User: An asparagine in a loop of the target, a NUDIX hydrolase from Clostridia, touches both helices of a 65-residue minibinder. What does the site around it want?

Target: MDILQSVQEYQPYNKEEVKEKQIILDMLAQNKEMILFRDSHLAHATATAMVFNEKKDKVLMIKHNIFDTWACVGGHADGEKDLLFVAKKELQEETGVCDATPISHEILSLDILLVAGHYKRGEFVPNHLHINATFGFIAKESVKLRIKEDENSDVAWIPLEEISARCKEEEFVKVYKKIIKKII

Starting binder: SKKKKKTRKELFKLMQKFNKKMKKEFKKYAKSIGDEEVVEKIEEKIKKLNAEYLKEYQKLTKKLT

This is the structural model for those sequences.
Amino acid sequence: MDILQSVQEYQPYNKEEVKEKQIILDMLAQNKEMILFRDSHLAHATATAMVFNEKKDKVLMIKHNIFDTWACVGGHADGEKDLLFVAKKELQEETGVCDATPISHEILSLDILLVAGHYKRGEFVPNHLHINATFGFIAKESVKLRIKEDENSDVAWIPLEEISARCKEEEFVKVYKKIIKKII
Amino acid sequence: SKKKKKTRKELFKLMQKFNKKMKKEFKKYAKSIGDEEVVEKIEEKIKKLNAEYLKEYQKLTKKLT
């Protein structure tokens, strides 16, 4: 399912999301396929994998090296129209998990997220937006985990009640709590 | 190190300061989608804000070397 269809089918959670969905639809109409590429410097598409264990009492998270904070796995579309595929690919690359089952093919949360300017591999990445689609997955807690050490210092199953203490990015905590309410 | 810890705190404050400025401009952008002249002016302001941010960022990170 491509990004446009996925966004069109997304059901807004609240009044704020109604406005954000329309903004995202307008950005897609204006930028078309360019939104899939980082060359769209103001805003571009990303996907996040929110992976629950089978009991749905923990979420798989990674610990970023730079800001010492936990987040769900995600990455850039980089030309890929199927954001569910992007989420699965980034999950495997960053954690080694390859057999997580999608809860559904639908976007569980659609968000406009501001990315603060920072250096990556010696190049400055300016302040910009991610049009982020979060998909839900189930995986066995027993799966072998792998750390992508150039980006992350840890990968772990985090109890739901610990997410607010582990994730320093309040915007992301709000997204995770919204999804938990939808799933649990 | 106390110096590195203080500098990282200042960097976080810089990020928060510009986060507010950038969110304001992106909200204007969202309201102006379809008006190319207005969007172009907003993009210019975002470029200037990013240049200012980078300058301040570099000043702070030089203290870590």
């Amino acid at each position: 399912m491509d990004i446009l269809q996925s966004v069109q089918e997304y059901q807004p959670y609240n009044k704020e999301e109604v406005k954000e969905k329309q903004i995202i639809l307008d950005m897609l109409a204006q930028n078309k396929e360019m939104i899939l590429f980082r060359d769209s410097h103001l805003a571009h598409a990303t996907a996040t994998a929110m992976v629950f264990n089978e009991k749905k009492d923990k979420v798989l998270m990674i610990k970023h090296n730079i800001f010492d904070t936990w987040a769900c796995v995600g990455g850039h579309a980089d030309g890929e129209k199927d954001l569910l595929f992007v989420a699965k690919k980034e999950l495997q690359e960053e954690t080694g998990v390859c057999d997580a089952t999608p809860i559904s093919h639908e976007i569980l949360s659609l968000d406009i997220l501001l990315v603060a300017g920072h250096y990556k591999r010696g190049e400055f990445v300016p302040n910009h937006l991610h049009i982020n689609a979060t998909f839900g997955f189930i995986a066995k807690e027993s799966v072998k985990l792998r750390i992508k050490e150039d980006e992350n210092s840890d990968v772990a199953w985090i109890p739901l009640e610990e997410i607010s203490a582990r994730c320093k990015e309040e915007e992301f905590v709000k997204v995770y709590k919204k999804i938990i309410k939808k799933i649990i | 190190s106390k110096k590195k810890k203080k500098t990282r705190k200042e960097l976080f404050k810089l990020m928060q300061k510009f986060n507010k400025k950038m969110k304001k401009e992106f909200k204007k952008y969202a309201k102006s989608i379809g008006d190319e002249e207005v969007v172009e002016k907003i993009e210019e302001k975002i470029k200037k804000l990013n240049a200012e941010y980078l300058k301040e960022y570099q000043k702070l990170t030089k203290k870590l070397t």

Reply: That is target Asn127, near Leu114 and Leu129 on the strands and Leu42 in another loop. The structures and binding effects here may be plausible, but all are computed, not measured. Each variant is compared with the template, the best design so far. Substitutions are in the binder, and the residues they contact are the target's.

User: Binder Tyr53, in helix 2, rests on Gly117 and Phe124 and hydrogen-bonds to the Gly117 backbone. Is Y53H predicted to be enhancing, neutral or detrimental?

Reply: Enhancing, so it becomes the template. His53 keeps the packing and hydrogen-bonds to Asn127 instead. A shorter polar ring probably suits that partner.

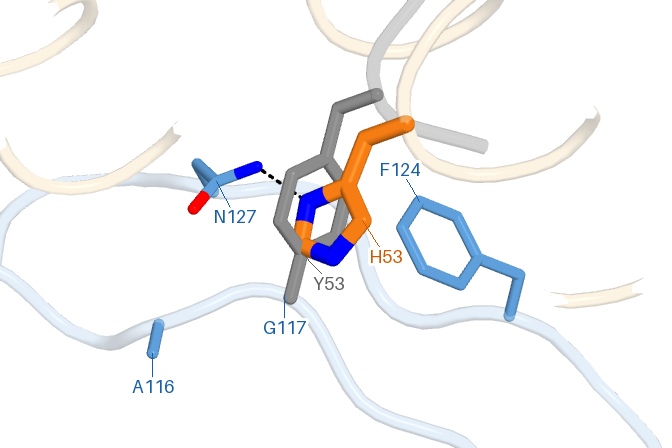
Y53H near Gly117, Phe124 and Asn127, with the old side chain gray, the new one orange and target residues blue. In every panel, a dashed line is a polar contact in that particular model; the text counts only contacts that most of the models share.

User: Ala30 in helix 1 contacts Ile23, and Leu54 contacts Tyr119 and Phe124. Does A30S with L54F improve predicted binding?

Reply: No, it worsens it. Ser30 only grazes Ile23, Phe54 keeps just Phe124, and binder Gln58 loses its hydrogen bond to Tyr119. Either weakened patch could be responsible.

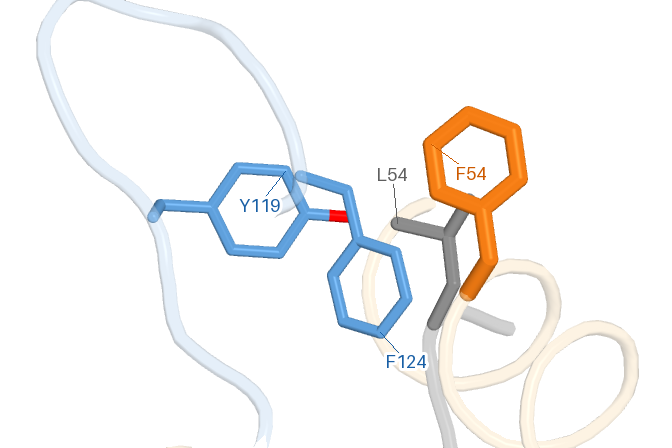
L54F beside target Tyr119 and Phe124.

User: Asn19 brushes Leu114, Ala30 meets Ile23, and Glu43 meets Leu42. Tell me whether N19V, A30V and E43W leave modelled binding better or worse.

Reply: Worse. Val19 reaches Ala116 and the other two keep their partners, but binder Lys23 loses its salt bridge to Glu171, and Gln58 its bond to Tyr119. The added hydrophobic bulk may disturb the fit.

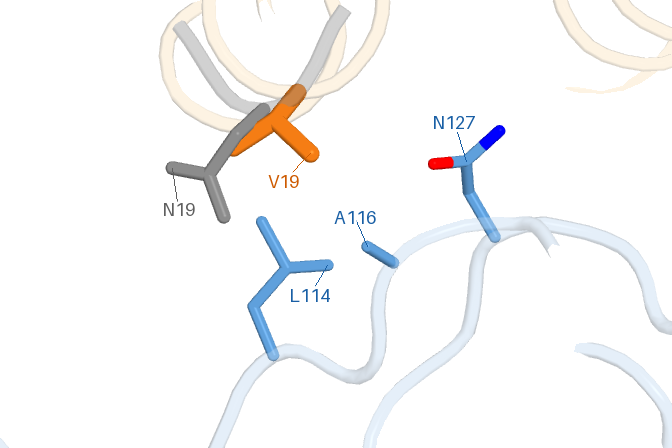
N19V near target Leu114, Ala116 and Asn127.

User: Arg8 has no steady partner, Phe26 lies against Leu114, Asn127, His128 and Leu129, and His53 bonds to Asn127. R8T, F26E and H53Y: good idea or bad?

Reply: Bad; predicted binding drops sharply, and no reliable pose emerges. Burying a charge among leucines is the likeliest problem, though F26E isn't tested alone.

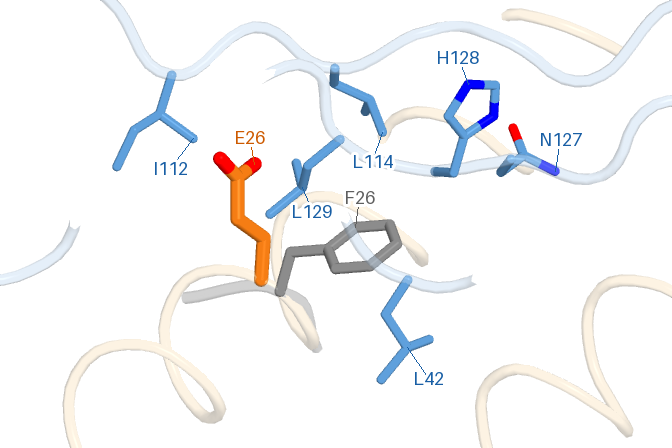
F26E overlaid near target Leu42, Leu114, His128 and Leu129.

User: Lys23 contacts Leu114 and Glu171, Tyr29 covers Met27 and Leu42, and His53 meets Gly117, Phe124 and Asn127. Classify the predicted effect of K23R, Y29W and H53A.

Reply: Strongly detrimental. The binder sits differently: Arg23 has no steady partner, Trp29 lies on Ile23, Met27 and Gln30, and Ala53 hardly reaches the target. Several anchors change, so blame is unclear.

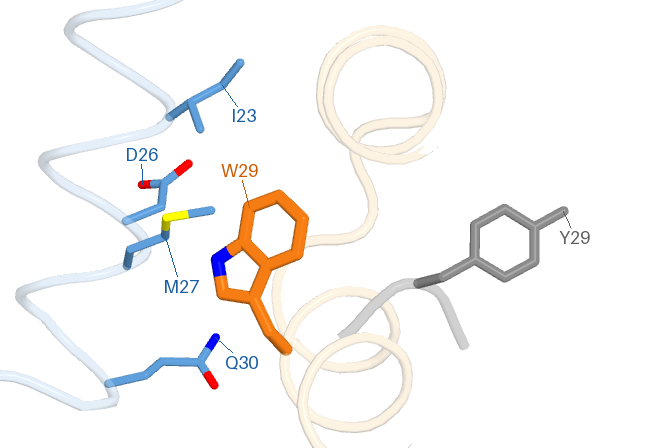
Y29W overlaid near target Ile23, Met27 and Gln30.

User: Asn19 grazes Leu114, Met22 contacts Leu114 and Asn127, and Gln58 bonds to Tyr119. Do N19A, M22F and Q58D improve computed binding?

Reply: Yes, and all three enter the template. Phe22 adds Leu42, His128 and Leu129, while binder Phe26 trades Leu114 and His128 for Ile112. Ala19 touches lightly, Asp58 keeps the hydrogen bond, and the Lys23 salt bridge goes. The ring may fill the hydrophobic patch better, but the credit is shared.

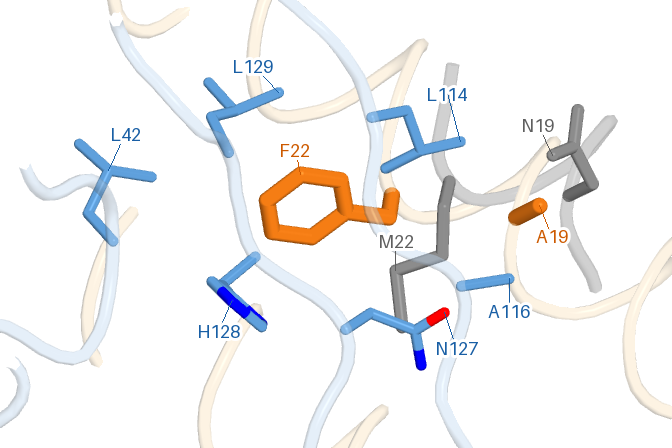
M22F and N19A near target Leu42, Leu114, Asn127 and Leu129.

User: Ile33, in the binder's loop, touches Asp26, and His53 bonds to Asn127. Is predicted binding better or worse with I33L and H53F?

Reply: Much worse. Leu33 moves to Gln30, and Phe53 retains its packing but cannot make the hydrogen bond. The pose shifts, and Phe22 loses Leu42, His128 and Leu129, which plausibly adds to the cost.

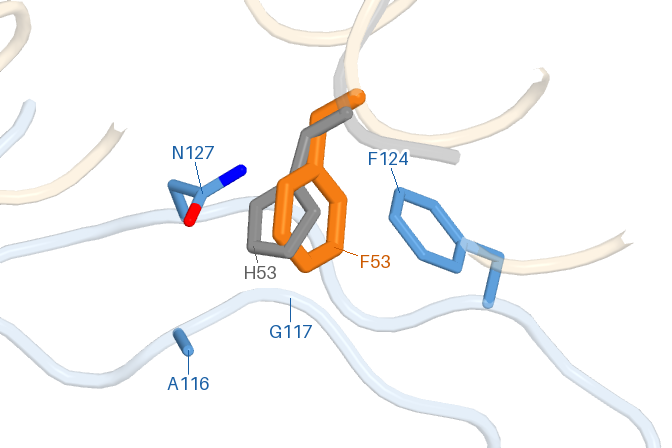
H53F overlaid near target Gly117, Phe124 and Asn127.

User: Phe22 nestles among Leu42, Leu114, Asn127, His128 and Leu129. F22Y: good or bad for binding?

Reply: Bad; predicted affinity falls steeply. Tyr22 keeps every partner and even hydrogen-bonds to the Leu42 backbone, so the contacts don't explain it. Perhaps stripping water from the hydroxyl costs more than the bond repays.

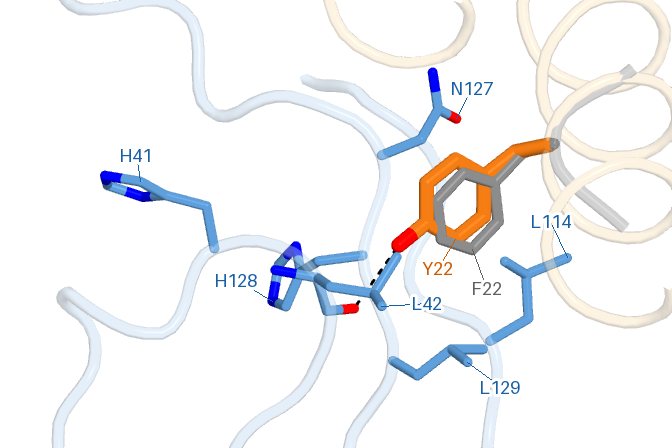
F22Y among target Leu42, Leu114, His128 and Leu129.

User: Asn50 rests on Pro126 and bonds to both the backbone and side chain of Asn127; Leu54 contacts Tyr119 and Phe124. How would you classify N50H with L54Y?

Reply: Detrimental, in the prediction. His50 gains His41 but keeps only the backbone bond, and Tyr54 loses Tyr119. His53 and Asp58 also lose their hydrogen bonds, suggesting that this polar network needs a close fit.

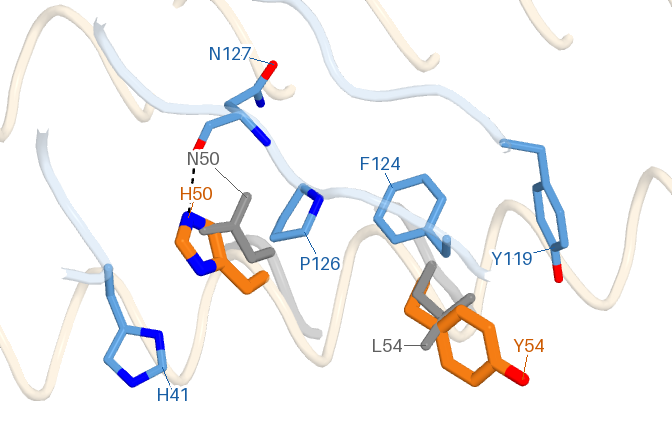
N50H and L54Y near target His41, Phe124, Pro126 and Asn127.

User: Phe18 skims Asn127, Phe26 contacts Ile112 and Leu129, and Asp58 bonds to Tyr119. Do F18L, F26Y and D58N improve predicted binding?

Reply: No, it is far worse, with no dependable pose. A hydroxyl at position 26 may suit its greasy neighbors poorly, but the other substitutions could contribute.

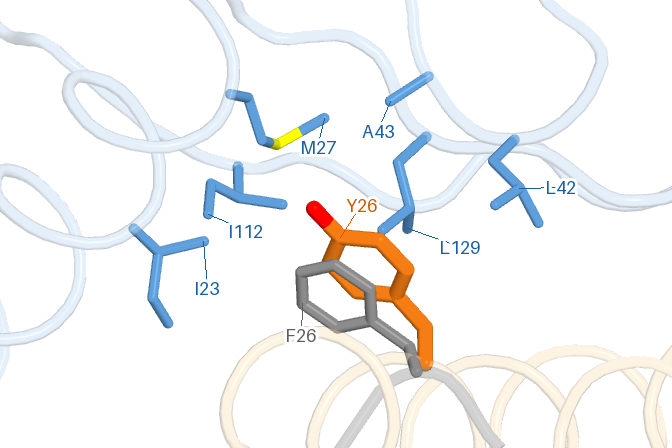
F26Y near target Ile23, Ile112 and Leu129.

User: Lys23 leans on Leu114, and Leu54 on Tyr119 and Phe124. Better or worse with K23Y and L54V?

Reply: Neither; predicted binding is about equal, and the template stays. Tyr23 adds Leu129 while Val54 gives up Tyr119, so gain and loss may cancel.

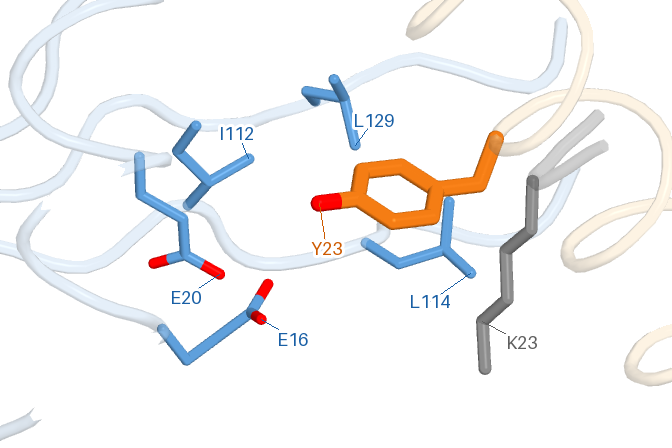
K23Y near target Ile112, Leu114 and Leu129.

User: Ala19 lightly touches Leu114, Ala116 and Asn127, and Phe22 occupies the leucine patch. A19V with F22K: good idea or bad?

Reply: Bad; modelled binding falls greatly, and no convincing pose remains. Lysine probably fares poorly where a nonpolar ring sits, though Val19 can't be cleared.

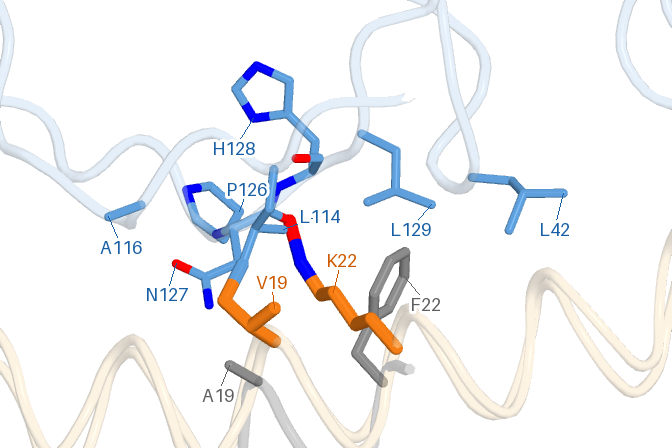
F22K and A19V near target Leu42, Leu114, Ala116 and Leu129.

User: Val39 grazes Gln30, His53 meets Gly117, Phe124 and Asn127, and Asp58 bonds to Tyr119. Classify V39I, H53A and D58W.

Reply: Predicted to be strongly detrimental. Ile39 has no steady contact, Ala53 only skims Phe124, and Trp58 rests on Tyr119 without bonding. Losing a ring and two hydrogen bonds likely outweighs that packing.

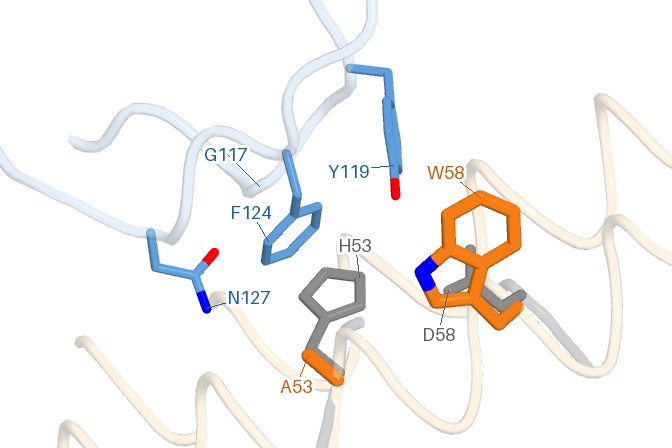
H53A and D58W near target Tyr119, Phe124 and Asn127.

User: Phe26 contacts Ile112 and Leu129, Tyr29 contacts Met27 and Leu42, and Ile33 contacts Asp26. Do F26P, Y29I and I33N help?

Reply: No, predicted binding is much worse, and the pose is uncertain. Two aromatic rings disappear, and proline may also kink helix 1.

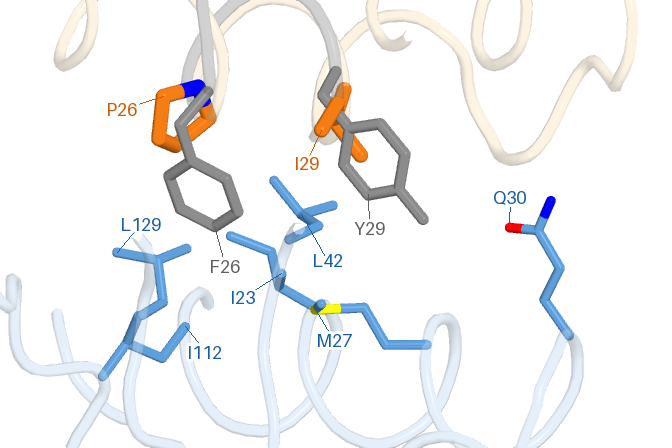
F26P and Y29I overlaid near target Met27, Leu42, Ile112 and Leu129.

User: Ala19 brushes Leu114, Lys23 rests on it, and Ile33 touches Asp26. Tell me whether A19Y, K23F and I33N leave binding better or worse.

Reply: Far worse, as modelled. Tyr19 takes Leu114, Phe23 meets Ile112, and Asn33 just reaches Gln30. The pose shifts and Ala30 leaves Ile23, possibly because the new rings crowd helix 1.

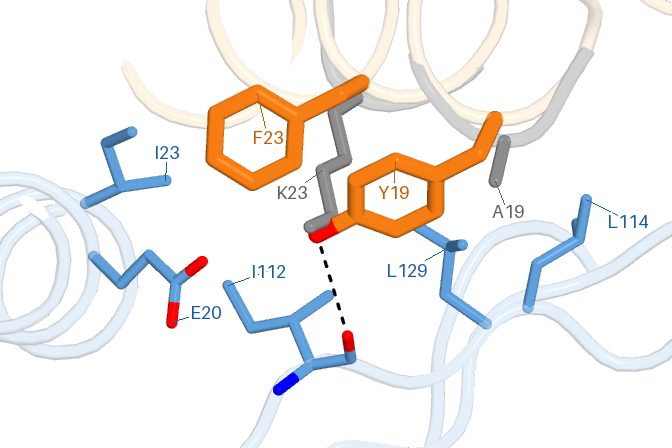
A19Y and K23F overlaid near target Ile112, Leu114 and Leu129.

User: Binder Tyr57 lies against target Tyr119. Y57E: good or bad?

Reply: Neither, really. Predicted binding holds steady, and the template keeps tyrosine. Glu57 still contacts Tyr119, so a ring seems unnecessary here.

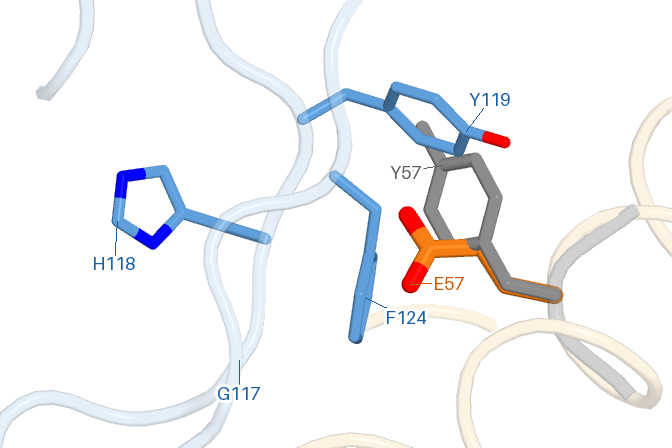
Y57E beside target His118, Tyr119 and Phe124.

User: Lys47 has no steady partner, and Leu54 contacts Tyr119 and Phe124. Are K47I and L54K enhancing, neutral or detrimental?

Reply: Predicted to be enhancing, and both join the template. Ile47 reaches His41, Lys54 keeps Phe124, and Asp58 now also packs against Tyr119. Isoleucine may extend the interface while lysine's carbon chain substitutes for leucine, but their effects aren't separated.

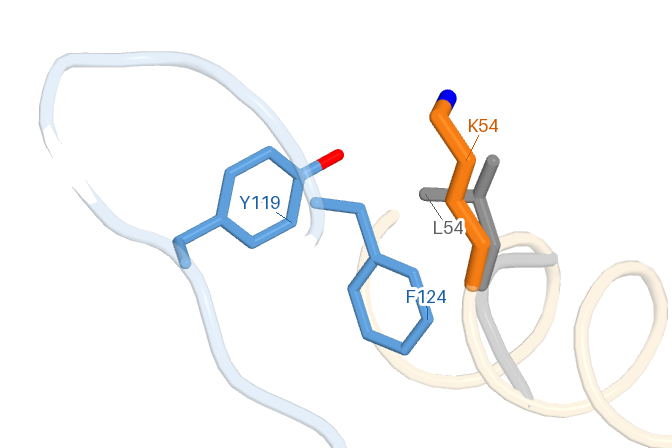
L54K beside target Tyr119 and Phe124.

User: Phe18 skims Asn127, Glu36 has no steady contact, and Tyr57 meets Tyr119. Do F18Y, E36A and Y57E improve predicted binding?

Reply: No, they're roughly neutral and aren't kept. Their contacts stay as before, probably because these positions are peripheral.

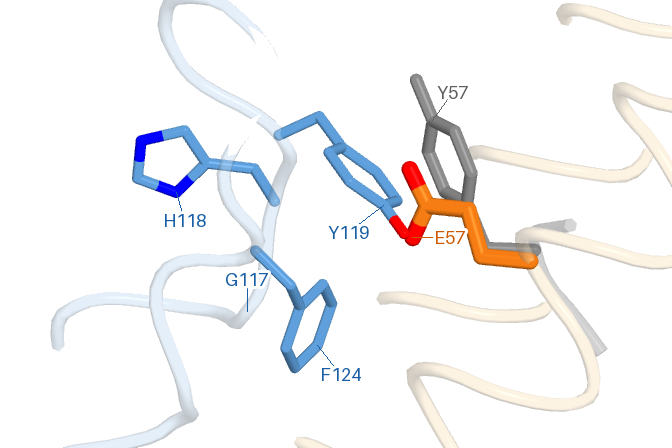
Y57E near target Gly117, Tyr119 and Phe124.

User: Which design is best overall, and what does this target want?

Reply: The one carrying N19A, M22F, K47I, Y53H, L54K and Q58D. It has a confidently modelled interface and is predicted to bind far better than the start.

Final binder: SKKKKKTRKELFKLMQKFAKKFKKEFKKYAKSIGDEEVVEKIEEKIIKLNAEHKKEYDKLTKKLT

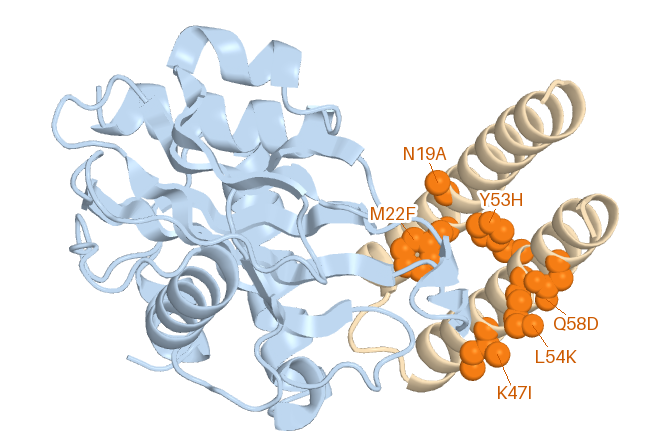
The final complex, with the target pale blue, the binder pale orange and substituted side chains as orange spheres.

On helix 1, the predictions favor phenylalanines at 22 and 26 against the target's Leu42, Leu114, Ile112 and Leu129, with Tyr29 covering Met27. On helix 2, they favor Asn50 and His53 hydrogen-bonding to target Asn127, a hydrogen-bond partner for Tyr119 at 58, and possibly a hydrophobic side chain at 47 for His41. Positions 54 and 57 tolerate charged residues.

They disfavor a hydroxyl at 22, even one that makes a hydrogen bond. Less certainly, since those substitutions come in groups, they argue against charge at 22 or 26, a hydroxyl or proline at 26, bulk at 19, and giving up the hydrogen bonds to Asn127.